User: The target is an LmbE-family N-acetylglucosaminyl deacetylase from Rathayibacter: MARALAIVAHPDDEVLGVGGTLASLSASGVEVFVAVACEGVGLRHGTASLDSVRARTSHAASLLGVSRCLFGSHGLDGRLLADQEQSEVVRYVERLIEEIRPQVVFTHASQDIHADHRSLRVAVLYASRTFVRPFLTELMLFETLSSTEQGFGITNAFRPNTFVDVSGHMSAKLAALSLYEEELGPFPHPRSREAVEGLAVVRGAQAGFNRAEAFEMVFSKRGSLCFNVS

The starting design is an 83-residue minibinder: GDEDEDEEAELYMKGALVALRYMAEEDPDLRPVVRRFERSASELLGGKPLELSEEEEEELARRAEADPYELIREFARSLREVQ

Folding the sequences together gives this model.
Amino acid sequence: MARALAIVAHPDDEVLGVGGTLASLSASGVEVFVAVACEGVGLRHGTASLDSVRARTSHAASLLGVSRCLFGSHGLDGRLLADQEQSEVVRYVERLIEEIRPQVVFTHASQDIHADHRSLRVAVLYASRTFVRPFLTELMLFETLSSTEQGFGITNAFRPNTFVDVSGHMSAKLAALSLYEEELGPFPHPRSREAVEGLAVVRGAQAGFNRAEAFEMVFSKRGSLCFNVS
Amino acid sequence: GDEDEDEEAELYMKGALVALRYMAEEDPDLRPVVRRFERSASELLGGKPLELSEEEEEELARRAEADPYELIREFARSLREVQ
């Protein structure tokens, strides 16, 4: 059975960036996993426990059809993931990928102002070197509203070249997102339901779908050049 | 104790379920979401299905018709308040 793994820094990143795609993969029979590296970030507001953060994240993941939600336990001491030694983040990611052995990995886009997103992305890139993990056939990077688009030309732009039709899965994405609503803010907040739907509309139009999620494909490997023409 | 916390958690799960069912009446794409929620809730209850009384169903249906997302927000908040 094919396996897909989304590796994200914080709770809600998985829904915002790749939630419709995860629901679509699950519906097609792919075994889908979500790993949240730094669920401790949810504790900084002083009103949540570790168990409650993990429970909410697991419930949101289950609405998307995720088989298993895994937690990296970073940020429990209030420190950012980016404050960890990069080698420790790399080892965490390597263990995760070796345990799951996914064919497809999703993680944060290169053009993101959040240090944790960048740190995790670098670790995932290193862990995904093609000669080290030959079972991994695709690595894709997603945008995260309230972060990726806040670079304003100071960083390289998010440049999607891969689009997944999520027209039939936007409802699942929005339902999962509603479990995080108090963290999203009302429109015109970039994480509002309106903004999330609006982005999917624009990315859909870009690719000829009613709704899409967009990705930067880092690499894609094929064992043969066979095309489905039927 | 623990029994009171389980009963309170069950109440919030009932609200979220009724909200999802209400939304799924006009949005078939939510039917898999309802099924996933039912399974998840049953697992948390030791395999027991989540059952509503007639009174609960009537009250939650009224609330879902008015604002189904409020029921989902209440469930989400209840998860944040767990010790």

Where does it sit?

Reply: Its second and fourth helices meet a mostly helical site. On helix 2, binder Val33, Arg36 and Phe37 gather around target Leu63, while binder Asp27, Asp29 and Leu30 reach the target's Gly168 to Ser171 stretch. Helix 4 lies across target Arg56, His59, Ser178 and Leu179, and its arginines form salt bridges with target Glu181 and Glu182. All structures and outcomes here are computed predictions, not measurements.

User: Can you tell me whether Arg73→Ala damages the interface?

Reply: Yes, binding is predicted to suffer. Binder Arg73 rests against target Glu181 and pairs with its charge, whereas the short, neutral alanine keeps no steady contact. The starting design remains the incumbent, the best so far and the base for the next edit.

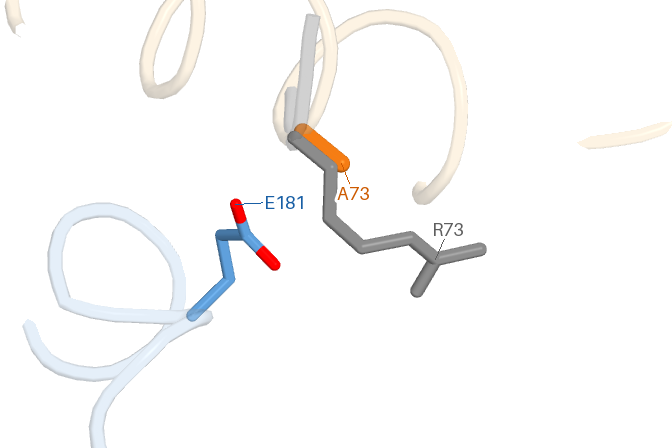
Arg73→Ala beside target Glu181, with the old side chain gray, the new one orange and target residues blue. Here and below, any dashes link polar atoms that lie close in one sampled model; the description keeps to bonds found in a majority of the models.

User: Does Leu30→Pro/Leu44→Ile/Arg77→Met gain or lose affinity compared with the incumbent?

Reply: It loses predicted affinity. Binder Leu30 touches target Ser171, binder Leu44 grazes target His59, and binder Arg77 bridges to target Glu182; none of the replacements keeps its contact. Binder Val33 and Arg36 also stop packing against target Leu63, though binder Leu20 and Met23 pick up contacts. Proline may distort helix 2, but its share cannot be separated out.

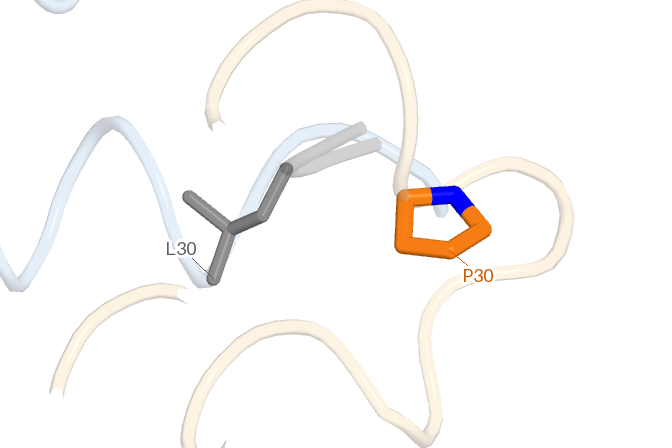
Leu30→Pro, with the old binder laid onto the new pose.

User: Quick check on Leu30→Met/Arg31→Glu/Lys48→Arg: gain, loss, or wash?

Reply: A predicted wash, so the incumbent stays. Binder Met30 keeps leucine's contact with target Ser171 and adds target Ala172, which binder Val33 gives up. Binder positions 31 and 48 have no steady partner before or after. Contacts seem to be reshuffled without net benefit.

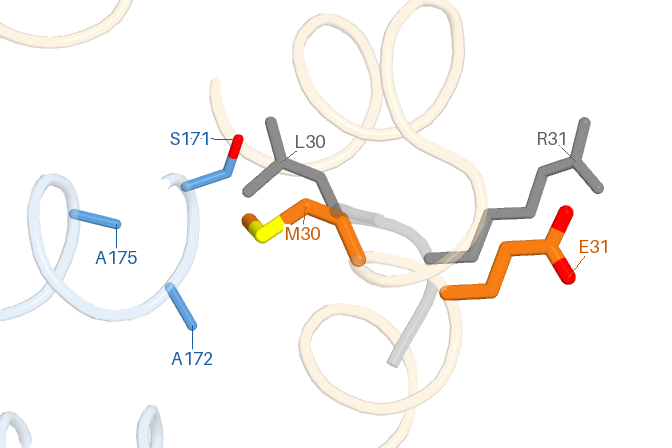
Leu30→Met/Arg31→Glu with target Ser171, Ala172 and Ala175.

User: True or false: Asp4→Glu makes this a weaker binder.

Reply: False; its predicted binding barely shifts. The edit preserves the charge at a helix 1 position outside the interface. Binder Ile72 slips off target Ser178 at no evident cost, and the incumbent stands.

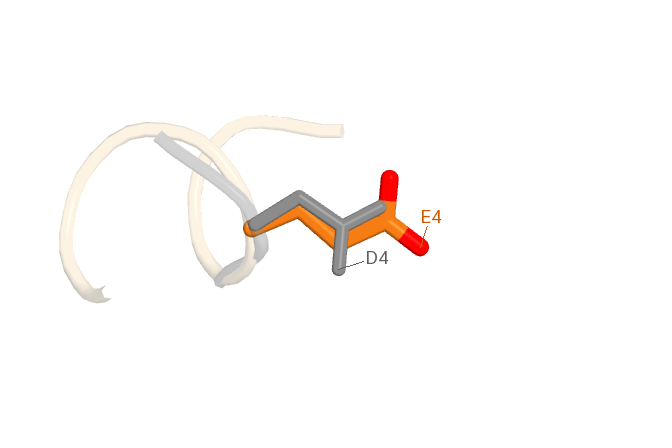
Asp4→Glu, with no target residue near enough to draw.

User: Would Arg73→Leu/Leu79→His/Gln83→Tyr harm the interface?

Reply: Yes, predicted binding suffers badly, and the candidate cannot be placed reliably on the target. It removes the charge that pairs with target Glu181 and puts a polar ring where binder Leu79 meets target Arg56 and His59. Either could matter, while binder Gln83 has no steady contact to lose.

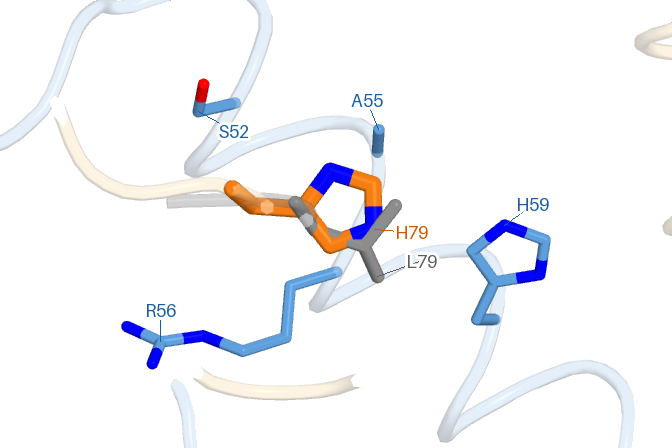
Leu79→His among target Ser52, Ala55, Arg56 and His59.

User: Explain whether Arg36→Glu/Ala76→Val/Arg77→Met gains or loses affinity.

Reply: It is predicted to lose a great deal, with no dependable binding arrangement. In the incumbent, binder Arg36 hydrogen-bonds to the backbone of target Leu63, binder Ala76 touches target Leu179, and binder Arg77 pairs with target Glu182. Glutamate's side chain cannot donate that hydrogen bond and methionine cannot form the salt bridge, but no single edit can be blamed.

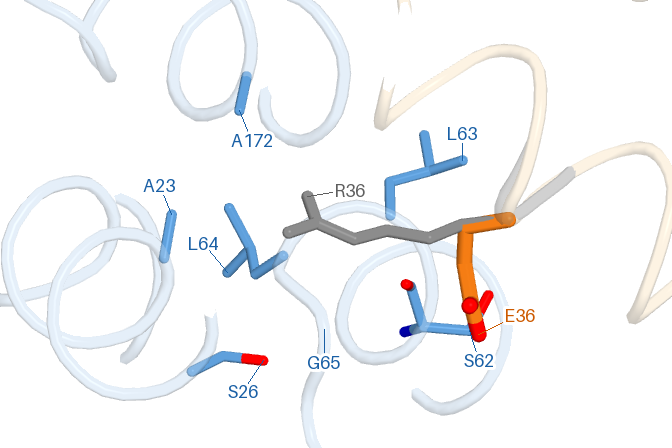
Arg36→Glu, laid onto the earlier design's pose, near target Leu63, Leu64 and Gly65.

User: Asp29→Ser/Arg77→His/Leu79→Phe: gain, loss, or wash?

Reply: A large predicted loss. The original residues meet target Gly168, Glu182 and the Arg56/His59 pair, respectively, and the new placement is too uncertain to read. Histidine is shorter than arginine and mostly neutral, and phenylalanine may crowd leucine's spot, so several causes are plausible.

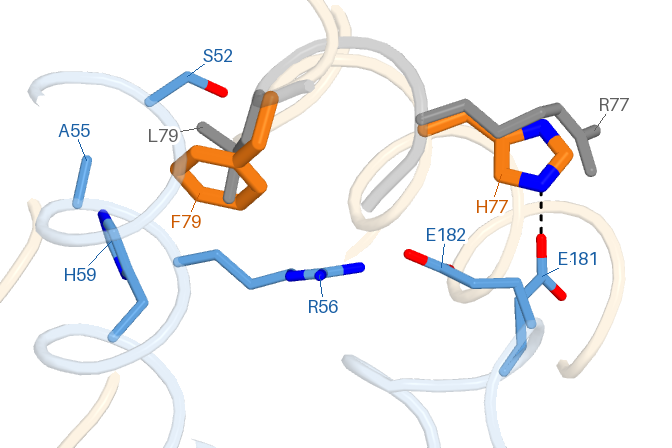
Arg77→His/Leu79→Phe with target Arg56, His59, Glu181 and Glu182.

User: True or false: Arg36→Ala weakens binding.

Reply: True, predicted binding becomes far weaker, and no trustworthy pose emerges. Binder Arg36 lies along target Leu63, Leu64 and Gly65 as well as bonding to the backbone there. Alanine offers neither reach nor a side-chain donor, which suggests that at least one of these matters.

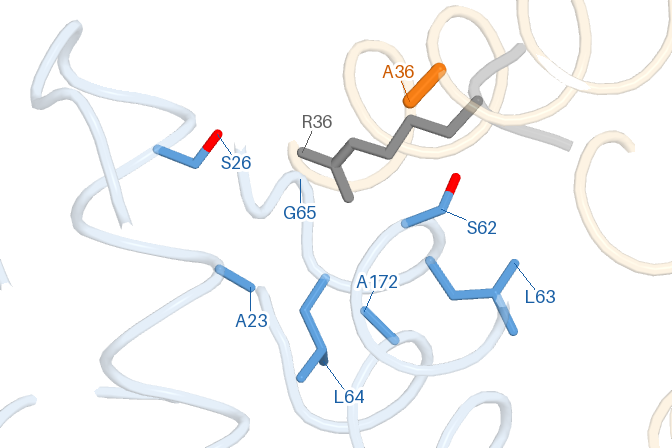
Arg36→Ala near target Leu63, Leu64 and Gly65.

User: Does Leu44→Tyr damage the interface?

Reply: No, binding is expected to hold. On helix 2, binder Leu44 only brushes target His59, while the larger tyrosine settles against it. The fuller contact brings no clear advantage, so the edit is not kept.

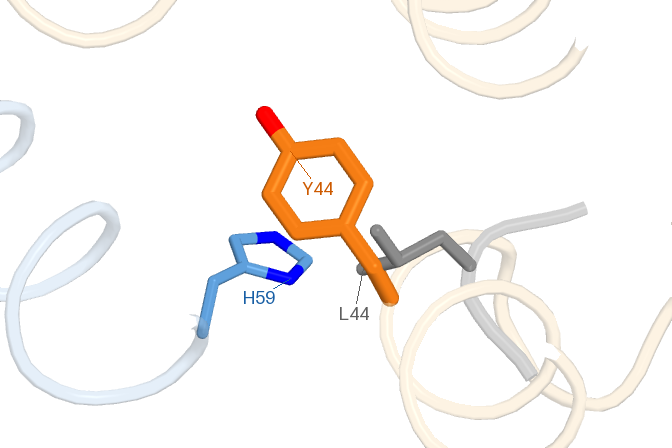
Leu44→Tyr beside target His59.

User: Does Arg36→Asn gain or lose affinity against the incumbent?

Reply: It gains predicted affinity and becomes the incumbent. Binder Asn36 still touches target Leu63 and hydrogen-bonds to its backbone, but lets go of target Leu64 and Gly65. Binder Ser40 gains a hydrogen bond to target Ser62, while binder Ile72 leaves target Ser178. Set beside alanine, this suggests that the donor matters more than length or charge, and that a compact amide may seat helix 2 better.

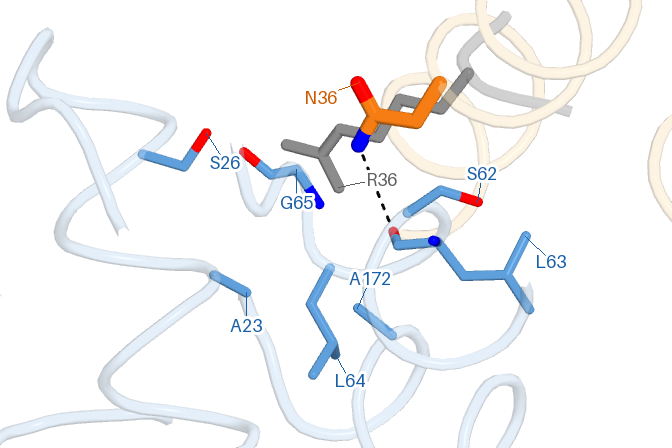
Arg36→Asn with target Ser62, Leu63, Leu64 and Gly65.

User: Quick check on Leu60→Phe/Arg73→Ala/Ala76→Gly, with Asn36 carried forward: gain, loss, or wash?

Reply: A predicted loss. Binder Gly76 only skims target Arg56 and Leu179, where alanine sits against the leucine. Binder Ala73 still touches target Glu181, and binder position 60, on helix 3, stays out of contact. Binder Ile72 gains packing, but binder Ser40 loses its hydrogen bond. Glycine may also loosen the helix, though its effect is not isolated.

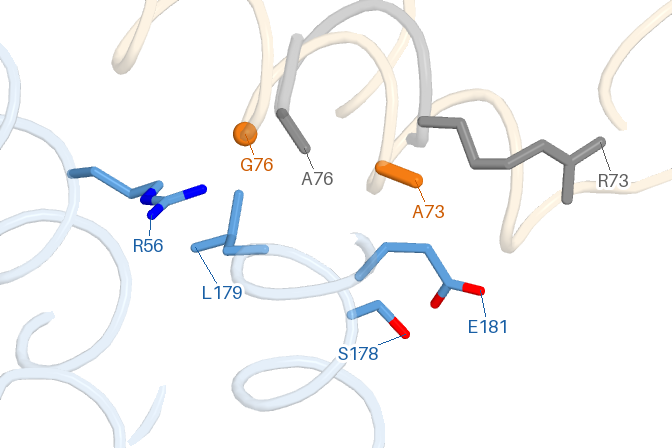
Arg73→Ala/Ala76→Gly with target Arg56, Ser178, Leu179 and Glu181.

User: True or false: Arg73→Ala alone weakens this incumbent.

Reply: True, modelled binding weakens. Here arginine and alanine both touch target Glu181 without a steady salt bridge, and binder Tyr69 even gains packing against target Arg193. The contacts do not explain the loss; longer-range attraction to the target's glutamates might.

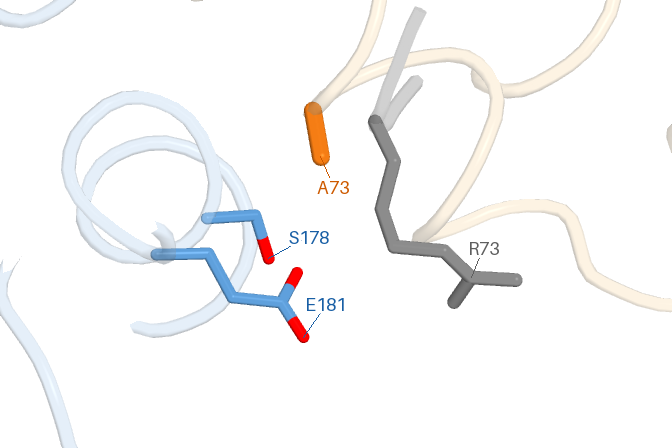
Arg73→Ala with target Ser178 and Glu181.

User: Can you tell me whether Leu79→Gln hurts the interface?

Reply: Yes, predicted binding suffers greatly. Binder Gln79 still lies against target Arg56 and His59 and adds a backbone hydrogen bond with target Ser52, while binder Ser40 loses its bond to target Ser62. A likely reason is that a polar amide is costly to pull out of water in a spot suited to leucine, and the new bond does not repay that cost.

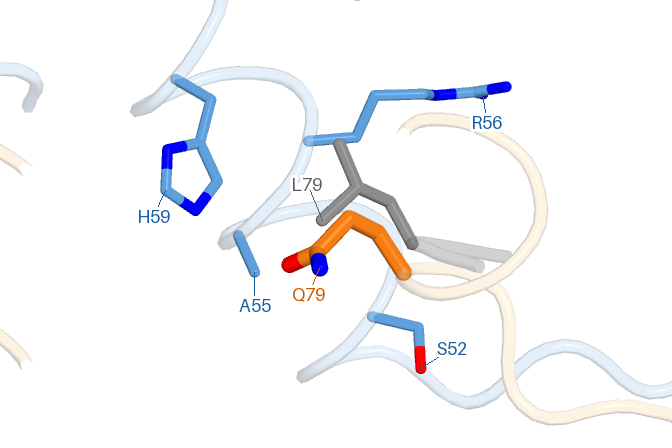
Leu79→Gln among target Ser52, Ala55, Arg56 and His59.

User: Explain whether Asn36→Arg/Ala76→Trp/Gln83→Ser gains or loses affinity.

Reply: Predicted affinity falls sharply, leaving no credible pose. The candidate undoes the favorable asparagine at target Leu63 and puts a very large ring where a methyl meets target Leu179. Since the starting design docks with binder Arg36, and binder Gln83 has no steady contact, crowding by tryptophan is a reasonable but unproven suspect.

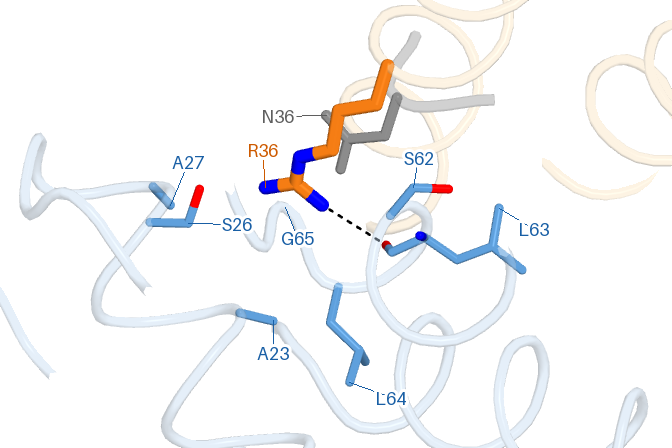
Asn36→Arg near target Ser62, Leu63, Leu64 and Gly65.

User: Leu44→Ser/Leu52→Val/Ala76→Val: gain, loss, or wash?

Reply: A predicted gain, and all three edits join the incumbent. Binder Val76 keeps alanine's contact with target Leu179, binder Ser44 grazes target His59 as leucine does, and binder loop position 52 stays clear. Binder Tyr69 and Leu79 gain contact with target Ser178 and Ala55, respectively, while binder Phe75 leaves target Leu179. Valine may fill the space better, but the credit belongs to the set.

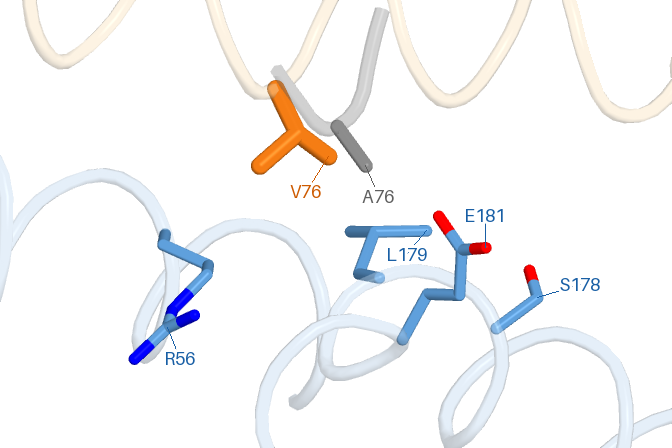
Ala76→Val with target Arg56, Ser178, Leu179 and Glu181.

User: True or false: Val33→Phe/Tyr69→Val/Val76→Ala makes it a weaker binder.

Reply: True, it is predicted to be much weaker and finds no convincing placement. Phenylalanine may overfill the space where binder Val33 meets target Leu63 and Ala172. Valine cannot replace binder Tyr69's hydrogen bond to target Arg193, and alanine offers target Leu179 less surface. Their separate effects are unknown.

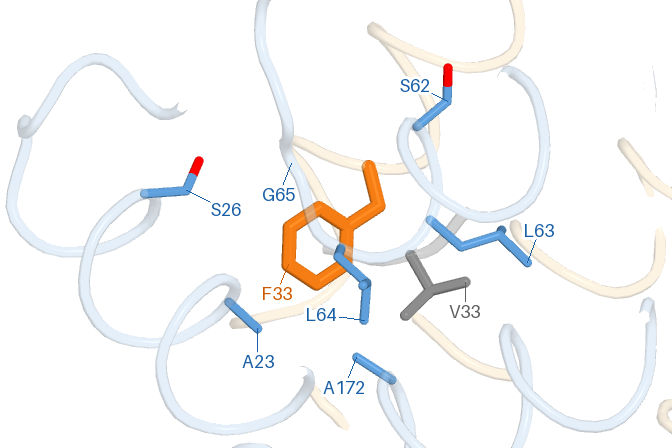
Val33→Phe near target Leu63 and Ala172.

User: Does Ala9→Gly/Asp29→Asn/Val82→Ala damage the interface?

Reply: Yes, predicted binding suffers severely, and the pose becomes unreliable. Of the original binder residues, only Asp29 has a steady contact, with target Gly168, so contacts explain little. Losing its charge or destabilizing the binder's own helices could contribute.

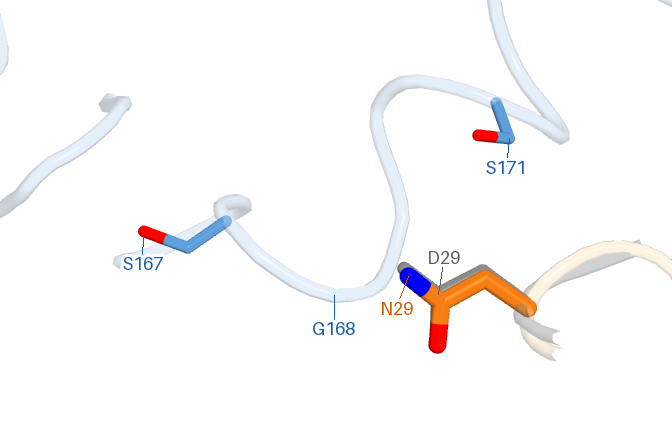
Asp29→Asn, laid onto the earlier design's pose, near target Ser167, Gly168 and Ser171.

User: Which design comes out best?

Reply: The one carrying Arg36→Asn/Leu44→Ser/Leu52→Val/Ala76→Val, which has a confidently modelled interface and is predicted to be far better than the start: GDEDEDEEAELYMKGALVALRYMAEEDPDLRPVVRNFERSASESLGGKPLEVSEEEEEELARRAEADPYELIREFVRSLREVQ

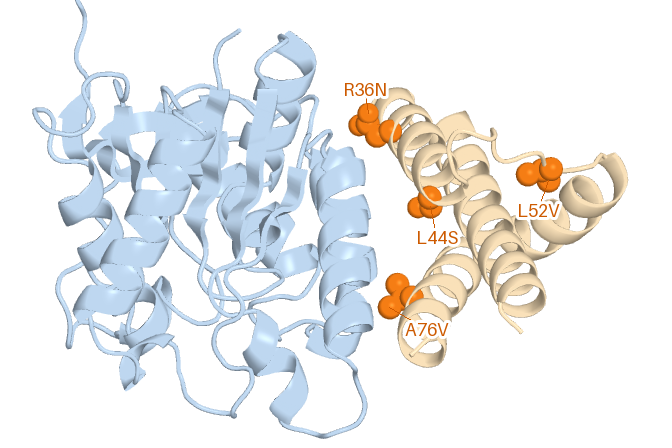
The final complex, with the target pale blue, the binder pale orange and side chains that differ from the start as orange spheres.

User: What does this target want from a binder?

Reply: The predictions favor two helices combining close nonpolar packing with well-placed polar groups. On helix 2, binder Val33 and Phe37 cover target Leu63, and a compact donor, Asn36, bonds to its backbone. Binder Ser40 and Asp27 add hydrogen bonds to target Ser62 and Ser171.

On helix 4, they favor leucine at binder position 79 against target Ala55, Arg56 and His59, and arginine at 73 near target Glu181. A modest nonpolar side chain at 76 appears to suit target Leu179, although that position is never edited alone. Binder Tyr69 bonds to target Arg193, binder Phe75 meets target His59, and binder Arg80 pairs with target Glu182.

The clearest things to avoid in the binder are alanine at 36 or 73 and glutamine at 79. Proline at 30, phenylalanine at 33, and glycine or tryptophan at 76 are suspect only from combined edits. An added contact does not by itself mean better predicted binding, so each side chain's size and polarity should match the surface it faces.